Designing a nanobody against the ribosomal silencing factor RsfS

A tryptophan on a strand of the ribosomal silencing factor RsfS marked the site, with a helical phenylalanine and tyrosine nearby. The binder was a nanobody, numbered here sequentially along its chain. All structures and binding outcomes came from a prediction model, and none was measured.

Target sequence: MTEMNKNSSQPVQNDTSAGKDKVRSTELARLAISALEDKKAEDVRVIDIEEVSVLADYFIIATGNNRTQVQAMADEVEMRLGKAGAAPRQIEGYQAANWILLDFGDVIIHLFDAQNRLFYDLERIWKDGTQIDPDAL

Starting nanobody: QVQLVESGGGLVQPGGSLRLSCAASGSTSGIVAMGWYRQAPGEQRESVASMNNRGDTLYADSVKGRFTISRDNAKNTVALQMNSLKPEDTAVYYCHAEVVNYHIRKIYWGQGTQVTVSS

Predicted complex (target, then binder):
Amino acid sequence: MTEMNKNSSQPVQNDTSAGKDKVRSTELARLAISALEDKKAEDVRVIDIEEVSVLADYFIIATGNNRTQVQAMADEVEMRLGKAGAAPRQIEGYQAANWILLDFGDVIIHLFDAQNRLFYDLERIWKDGTQIDPDAL
Amino acid sequence: QVQLVESGGGLVQPGGSLRLSCAASGSTSGIVAMGWYRQAPGEQRESVASMNNRGDTLYADSVKGRFTISRDNAKNTVALQMNSLKPEDTAVYYCHAEVVNYHIRKIYWGQGTQVTVSS
């Protein structure tokens, strides 16, 4: 059943849906981290970007040693999040696999080979976000 | 919203040199890196050389010491000086520009320019 967009002009002042969205995005982030660890990803970083972006909650960055591993990391993340009901909005860079973007909306995942991880240094660009210990998420 | 125009390809003998050039226009303020990929027939497109806004470079192992990337950030142009060319360098060379915007990455590609190295 498809609902039409309601014509409401009022912003939600006490928006508890942000809490629901955060619970869901945290669940997806945990699944992504687990998938990456099972594929032996290195240097996994999790950044809470909710305070610096209205478009997403989590930014996850990880490193693979070669193109095949980076692609396998992406495949595993997509498979596990898919089983949890989340399809990616887009996947960029999969073929070259020096930098793959997986966009799940509130969870954004960047997978690099080691050279490109250092070259792009995305943590520096997003250093205003809150670093989260992947093991504590 | 980023347009890339390449030039400089052609036919050259092994050991020769070519210089490729690429200019970016349009919405260029978000460009974080520019560079070159190549694709030989039947192969996947592969990175050749890239430079970020800080001047750091990446080169494919197969071209290190032979190719030199340079950028003019004021003009949003990138060039690839290719020396000591080998038959395995034969490919279509694509300029690329990468734009990062919050959580979004976009890669823009030029039309490609053919480089052929044959005796």
């Amino acid at each position: 059943m498809t609902e039409m967009n309601k014509n409401s002009s009022q912003p939600v002042q006490n928006d508890t849906s942000a809490g629901k969205d955060k619970v869901r995005s945290t669940e997806l982030a945990r699944l992504a981290i687990s998938a990456l660890e099972d594929k032996k990803a290195e240097d996994v970083r999790v950044i809470d970007i909710e305070e610096v972006s209205v478009l997403a909650d989590y930014f996850i960055i990880a490193t693979g040693n070669n193109r095949t591993q980076v692609q396998a990391m992406a495949d595993e993340v997509e498979m596990r999040l898919g089983k949890a009901g989340a399809a990616p909005r887009q996947i960029e860079g999969y073929q070259a696999a020096n930098w793959i973007l997986l966009d799940f909306g509130d969870v954004i995942i960047h997978l690099f080979d080691a050279q490109n991880r250092l070259f792009y240094d995305l943590e520096r660009i997003w250093k205003d976000g809150t670093q989260i210990d992947p093991d504590a998420l | 919203q980023v347009q890339l125009v390449e030039s400089g390809g052609g036919l050259v003998q092994p050991g020769g040199s070519l210089r490729l050039s690429c200019a970016a226009s349009g919405s260029t303020s978000g460009i974080v890196a520019m560079g070159w990929y190549r694709q030989a027939p039947g192969e996947q497109r592969e990175s050749v050389a890239s430079m970020n806004n800080r001047g750091d470079t990446l080169y494919a192992d197969s071209v290190k010491g032979r190719f030199t990337i340079s950028r003019d950030n004021a003009k949003n142009t990138v060039a690839l000086q290719m020396n000591s060319l080998k038959p395995e360098d034969t490919a279509v060379y694509y300029c690329h520009a990468e734009v990062v915007n919050y959580h979004i990455r976009k890669i823009y590609w030029g039309q490609g320019t053919q480089v052929t190295v044959s005796s």

At the start, the binder's CDR3 lay against target W99, while CDR1 touched target F119 and Y120 and CDR2 touched F119. Each step mutated the working design, the best so far, and was compared with it. Mutated positions always belong to the binder.

The first step, R105→G in CDR3, was predicted to make the binder bind worse. The arginine had packed on target W99 and hydrogen bonded to its backbone. Glycine offered no side chain for packing, and the model could not place the variant confidently.

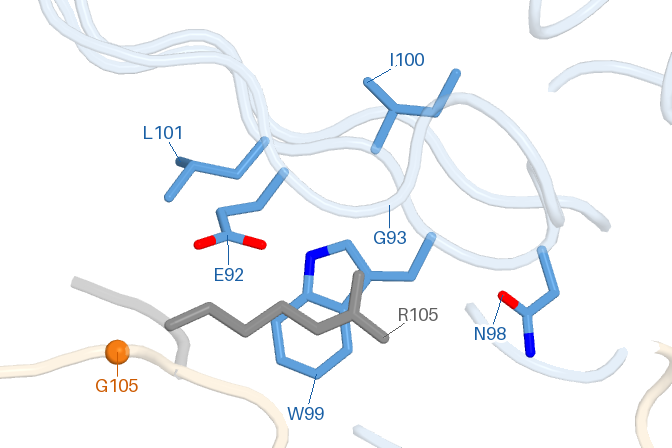
R105→G, overlaid on the earlier pose near target W99 and L101, with the old side chain gray, the new one orange and target residues blue. In every panel, a dashed line is a polar contact in that particular model; the text goes by what most predictions agree on, which may be fewer bonds.

Introduced into CDR2, N52→M produced a predicted loss in binding. The asparagine had rested on target F119 and hydrogen bonded to its backbone. No reliable pose emerged with methionine, perhaps because it lacked the amide for that bond.

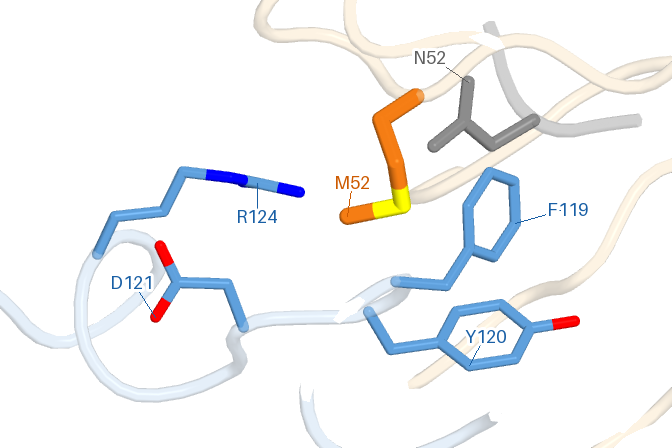
N52→M near target F119 and Y120.

The model suggested that V100→F in CDR3 enhanced recognition of the target. Valine had reached only target W99, whereas phenylalanine also met H110, L122, I125 and W126. The ring apparently filled a largely hydrophobic space that valine had left open, and it joined the working design.

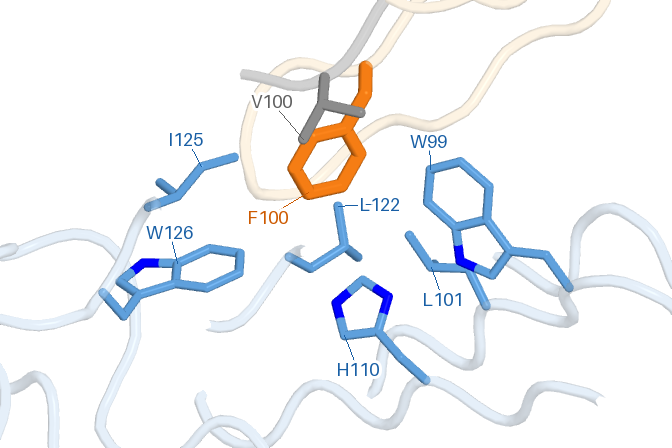
V100→F among target W99, H110, L122, I125 and W126.

E98→D in CDR3 likely favored complex formation, by the model's account, and was kept. Both acids packed on target Y120 and hydrogen bonded to it. The shorter one may have let the surfaces settle closer, since binder Y37 now touched target A96 and binder D56 touched target F119.

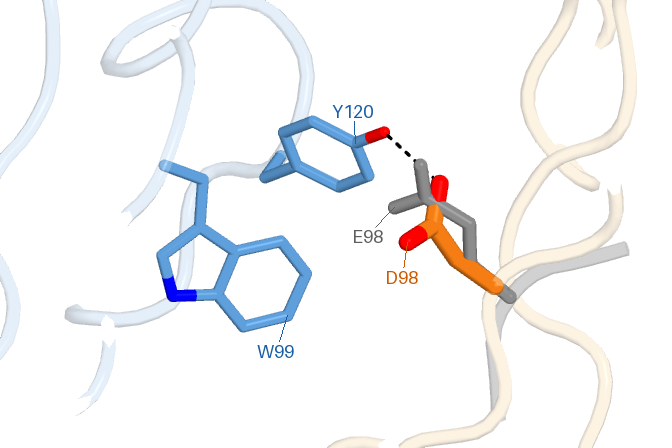
E98→D beside target W99 and Y120.

With L58→W in CDR2, the binder was expected to bind far worse. Leucine had fitted against target Q115, N116 and F119. The tryptophan variant had no trustworthy pose, suggesting too much bulk against this helix.

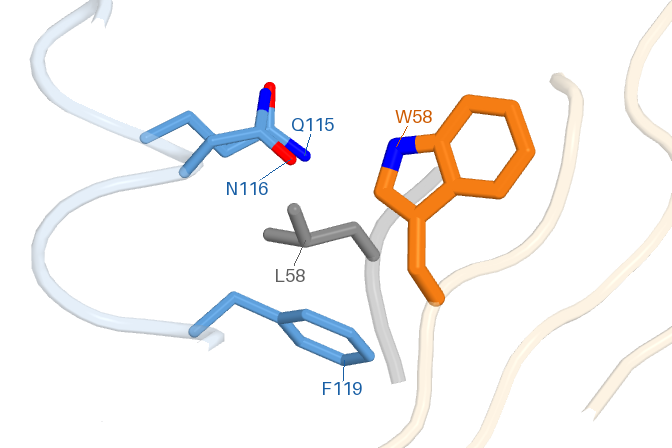
L58→W against target Q115, N116 and F119.

K106→T in CDR3 produced essentially no net change in predicted binding and was not adopted. Lysine had only grazed target E92, and threonine made no lasting contact. A few contacts elsewhere lapsed without evident cost.

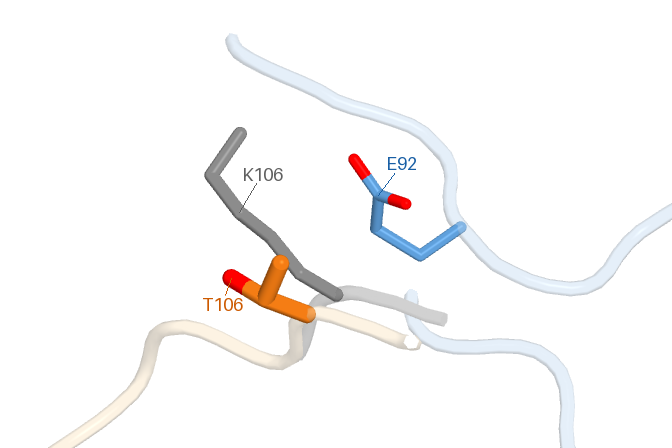
K106→T near target E92.

The model suggested that D98→W/R105→I severely hindered recognition. The pair replaced the aspartate bonded to target Y120 and the arginine lying across target E92, W99 and L101, and the complex could not be modelled with confidence. Either loss of a polar side chain could have been responsible.

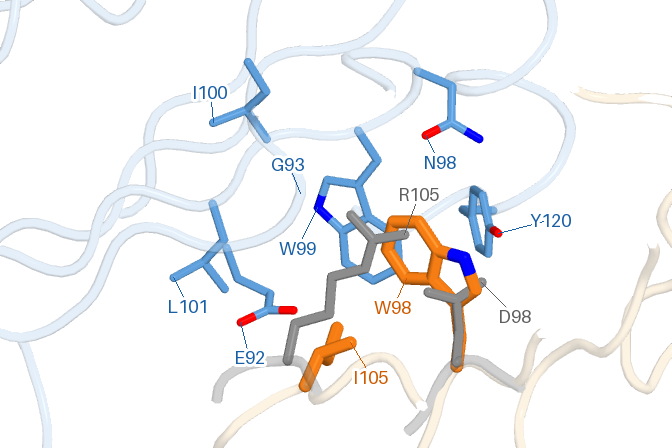
D98→W/R105→I, overlaid on the earlier pose near target E92, W99, L101 and Y120.

S50→T/L58→G in CDR2 was predicted to disfavor complex formation strongly. Both original residues had touched target F119, and the variant found no dependable pose. Losing the leucine's packing was a plausible cause, though the threonine's share was unknown.

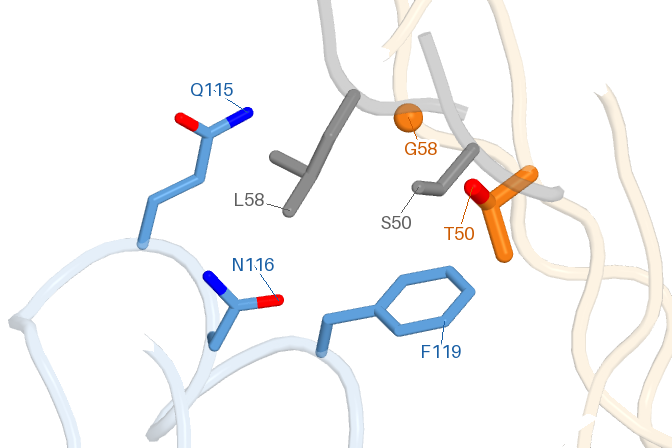
S50→T/L58→G near target Q115, N116 and F119.

With I104→L/K106→G in CDR3, the binder was expected to bind worse. The isoleucine had brushed target Q90 and L101, and the lysine target E92, while neither replacement held a contact. Binder R54 also lost a hydrogen bond to the target F119 backbone. Such slim direct contacts explained little, and glycine may have loosened the loop.

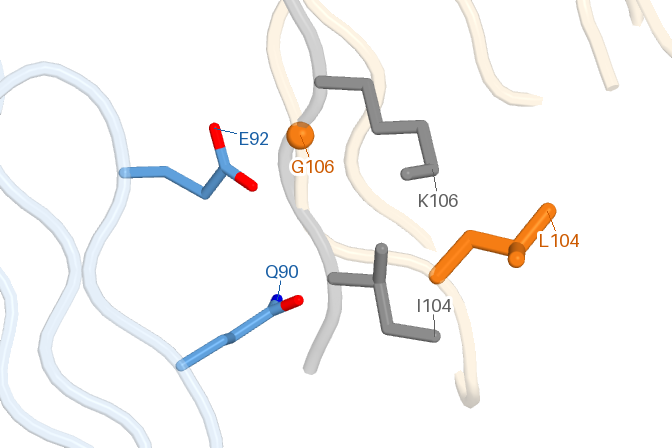
I104→L/K106→G near target Q90 and E92.

Introduced into CDR3, I107→Q produced a large predicted gain in binding and was carried forward. Isoleucine had packed on target E92 and bonded to it through its own backbone. Glutamine kept the packing and added a side-chain hydrogen bond, its amide probably suiting the carboxylate better than a hydrocarbon did. Binder D98 also came to rest on target W99.

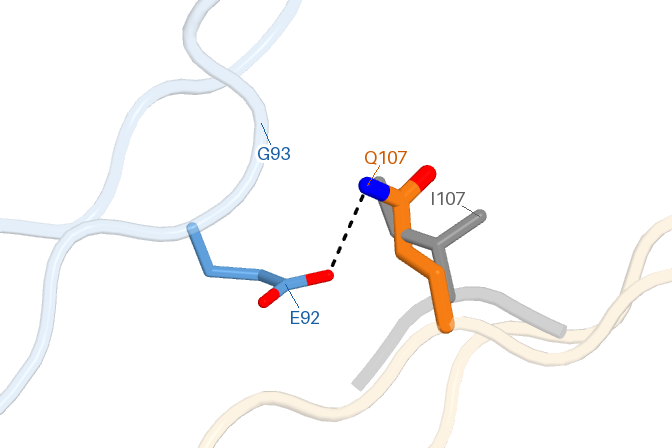
I107→Q beside target E92 and G93.

The model suggested that L58→F greatly hindered recognition. Phenylalanine retained target Q115 but lost N116 and F119, and CDR3 contacts shifted, with binder Y102 leaving target I125 and W126. As with tryptophan, a ring seemed a poor fit for the leucine's place.

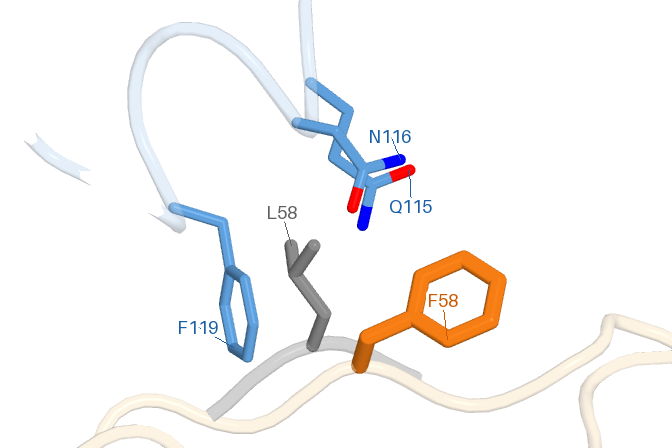
L58→F against target Q115, N116 and F119.

R54→D/H103→I left predicted complex formation about the same and was set aside. In CDR2, aspartate turned a like-charge encounter with target R124 into a salt bridge but gave up the bond to the F119 backbone. In CDR3, isoleucine kept the histidine's packing on target L55 and I108 but lost its hydrogen bonds to target D103 and the G105 backbone. Gains and losses may have cancelled.

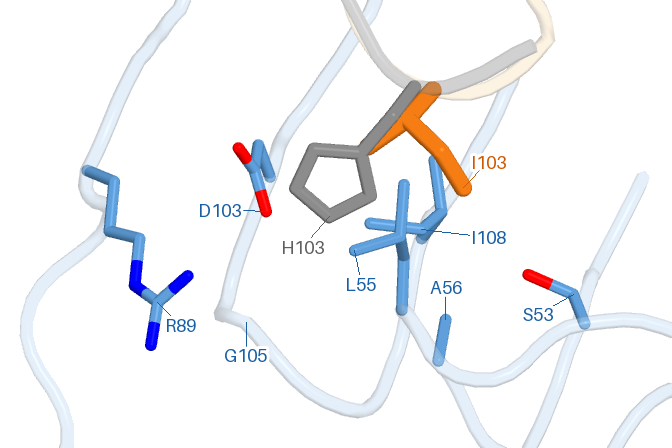
H103→I near target L55, D103, G105 and I108.

With R54→L alone, the binder was expected to bind about equally well, so arginine stayed. Leucine made no persistent contact, removing both the repulsion from target R124 and the bond to the F119 backbone. The arginine apparently contributed little on balance.

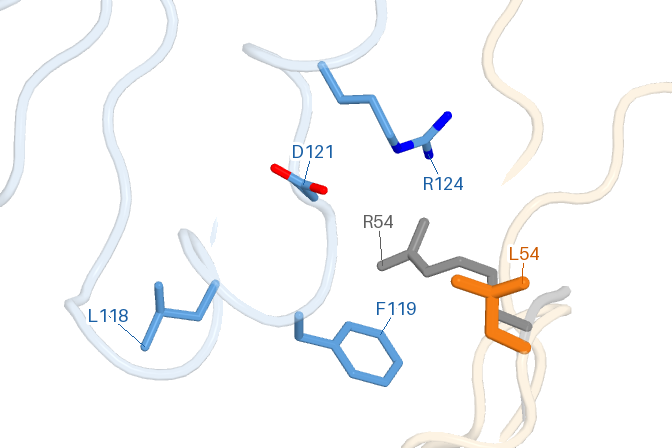
R54→L near target F119 and R124.

Introduced together into CDR3, Y102→D/H103→F produced a predicted gain in binding, and both were kept. Aspartate gave up the tyrosine's packing on target I125 and W126 and only skimmed I108. Phenylalanine traded the histidine's contacts for target I49, V52, S53 and F59, plus a backbone hydrogen bond to target H110. Binder I104 also settled on target L101 and D103. Burial of the new ring was an attractive explanation, but neither mutation was tested alone.

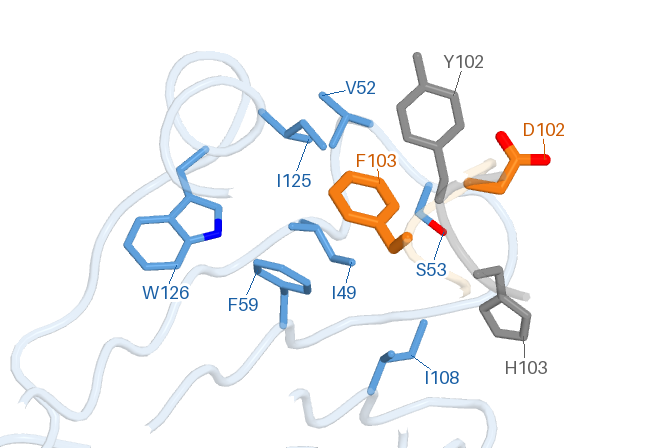
Y102→D/H103→F among target I49, V52, S53, F59, I125 and W126.

The model suggested that S50→Y hindered recognition. Tyrosine kept the serine's contact with target F119 and added Y120, but binder L58 lost target N116. The larger residue may have nudged its neighbor off the helix, so an extra contact did not mean a better fit.

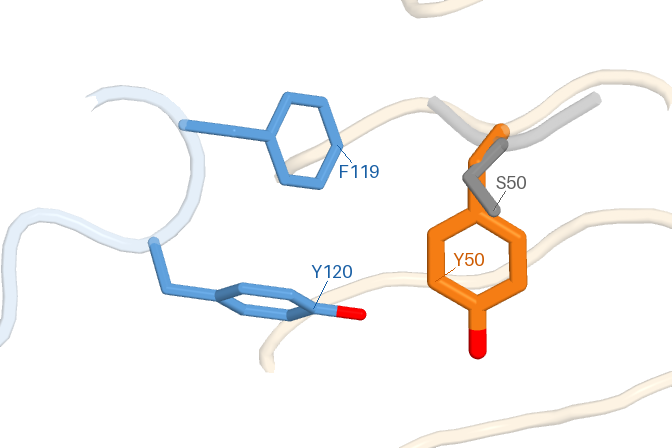
S50→Y beside target F119 and Y120.

F100→G/I104→L likely disfavored complex formation in the model. Glycine lost all the phenylalanine's packing on target F59, W99, L122 and I125, while leucine kept the isoleucine's contacts with target L101, D103 and I108. That pointed toward the missing ring, although I104→L had appeared in an earlier losing pair and could not be cleared.

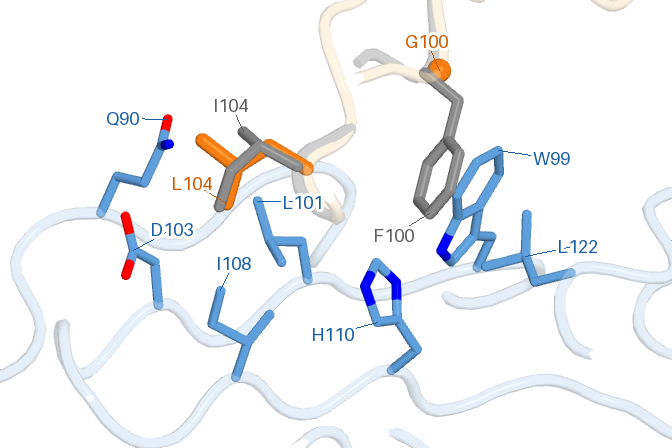
F100→G/I104→L near target W99, L101, D103, I108 and L122.

With D56→E/K106→M, the binder was expected to bind about as well as before, and the pair was not kept. Either acid at CDR2 position 56 scarcely reached target F119, and methionine merely swapped the lysine's glancing contact with target E92 for one with Q90. Both positions seemed peripheral.

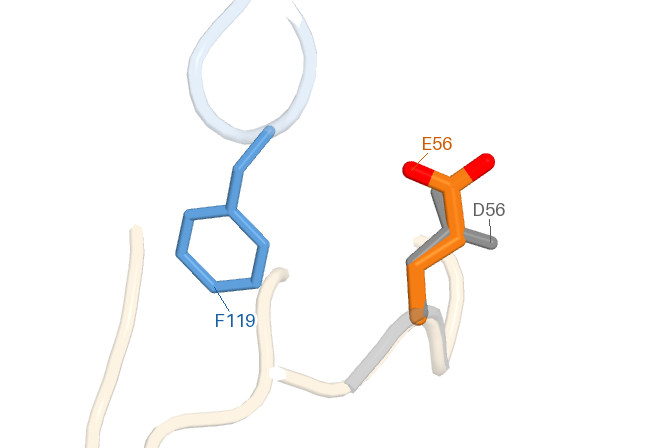
D56→E near target F119.

Introduced into the working design, R105→Y produced a predicted loss in binding. Tyrosine still packed on target W99 and L101 and also reached E92, but the hydrogen bond to the W99 backbone disappeared, as did the side-chain bond from binder Q107 to target E92. Together with the glycine result, this suggested that arginine supplied both packing and a well-placed donor.

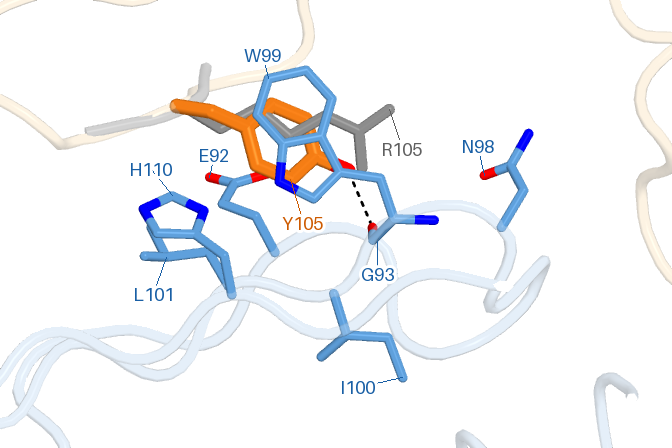
R105→Y near target E92, W99 and L101.

The best design overall carried E98→D/V100→F/Y102→D/H103→F/I107→Q, all in CDR3. It had a confidently modelled interface and was predicted to bind far better than the starting nanobody.

Final nanobody: QVQLVESGGGLVQPGGSLRLSCAASGSTSGIVAMGWYRQAPGEQRESVASMNNRGDTLYADSVKGRFTISRDNAKNTVALQMNSLKPEDTAVYYCHADVFNDFIRKQYWGQGTQVTVSS

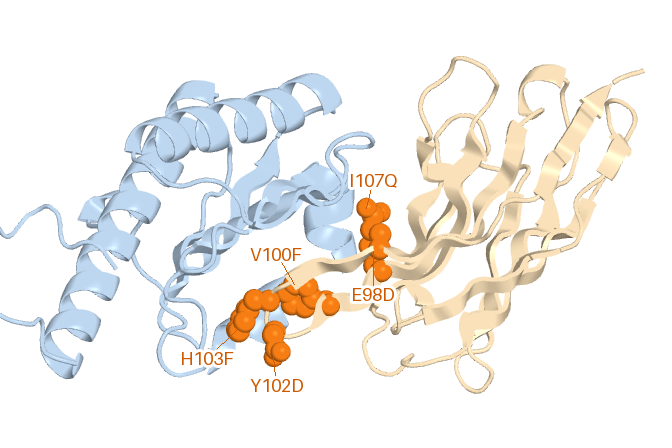
The final complex, with the target pale blue, the binder pale orange and the mutated side chains as orange spheres.

For this target, the predictions favored a CDR3 that combined hydrophobic filling with well-placed hydrogen bonds. Binder position 100 did best with an aromatic ring among target F59, W99, L122 and I125. A ring at 103, against target I49, V52 and F59, was favored in company with aspartate at 102, and binder I104 covered target L101 and I108. The preferred polar residues were a short acid at 98 for target Y120, arginine at 105 for the target W99 backbone, and glutamine at 107 for target E92.

Around target F119, the predictions favored leaving CDR2 as it began, with a small serine at 50, a hydrogen-bonding asparagine at 52 and a medium-sized leucine at 58. Binder positions 54, 56 and 106 tolerated some substitutions without benefit. The changes to avoid were aromatic bulk at 50 or 58, loss of the hydrogen-bonding side chains at 52 or 105, and glycine, which fared worse in every variant that introduced it.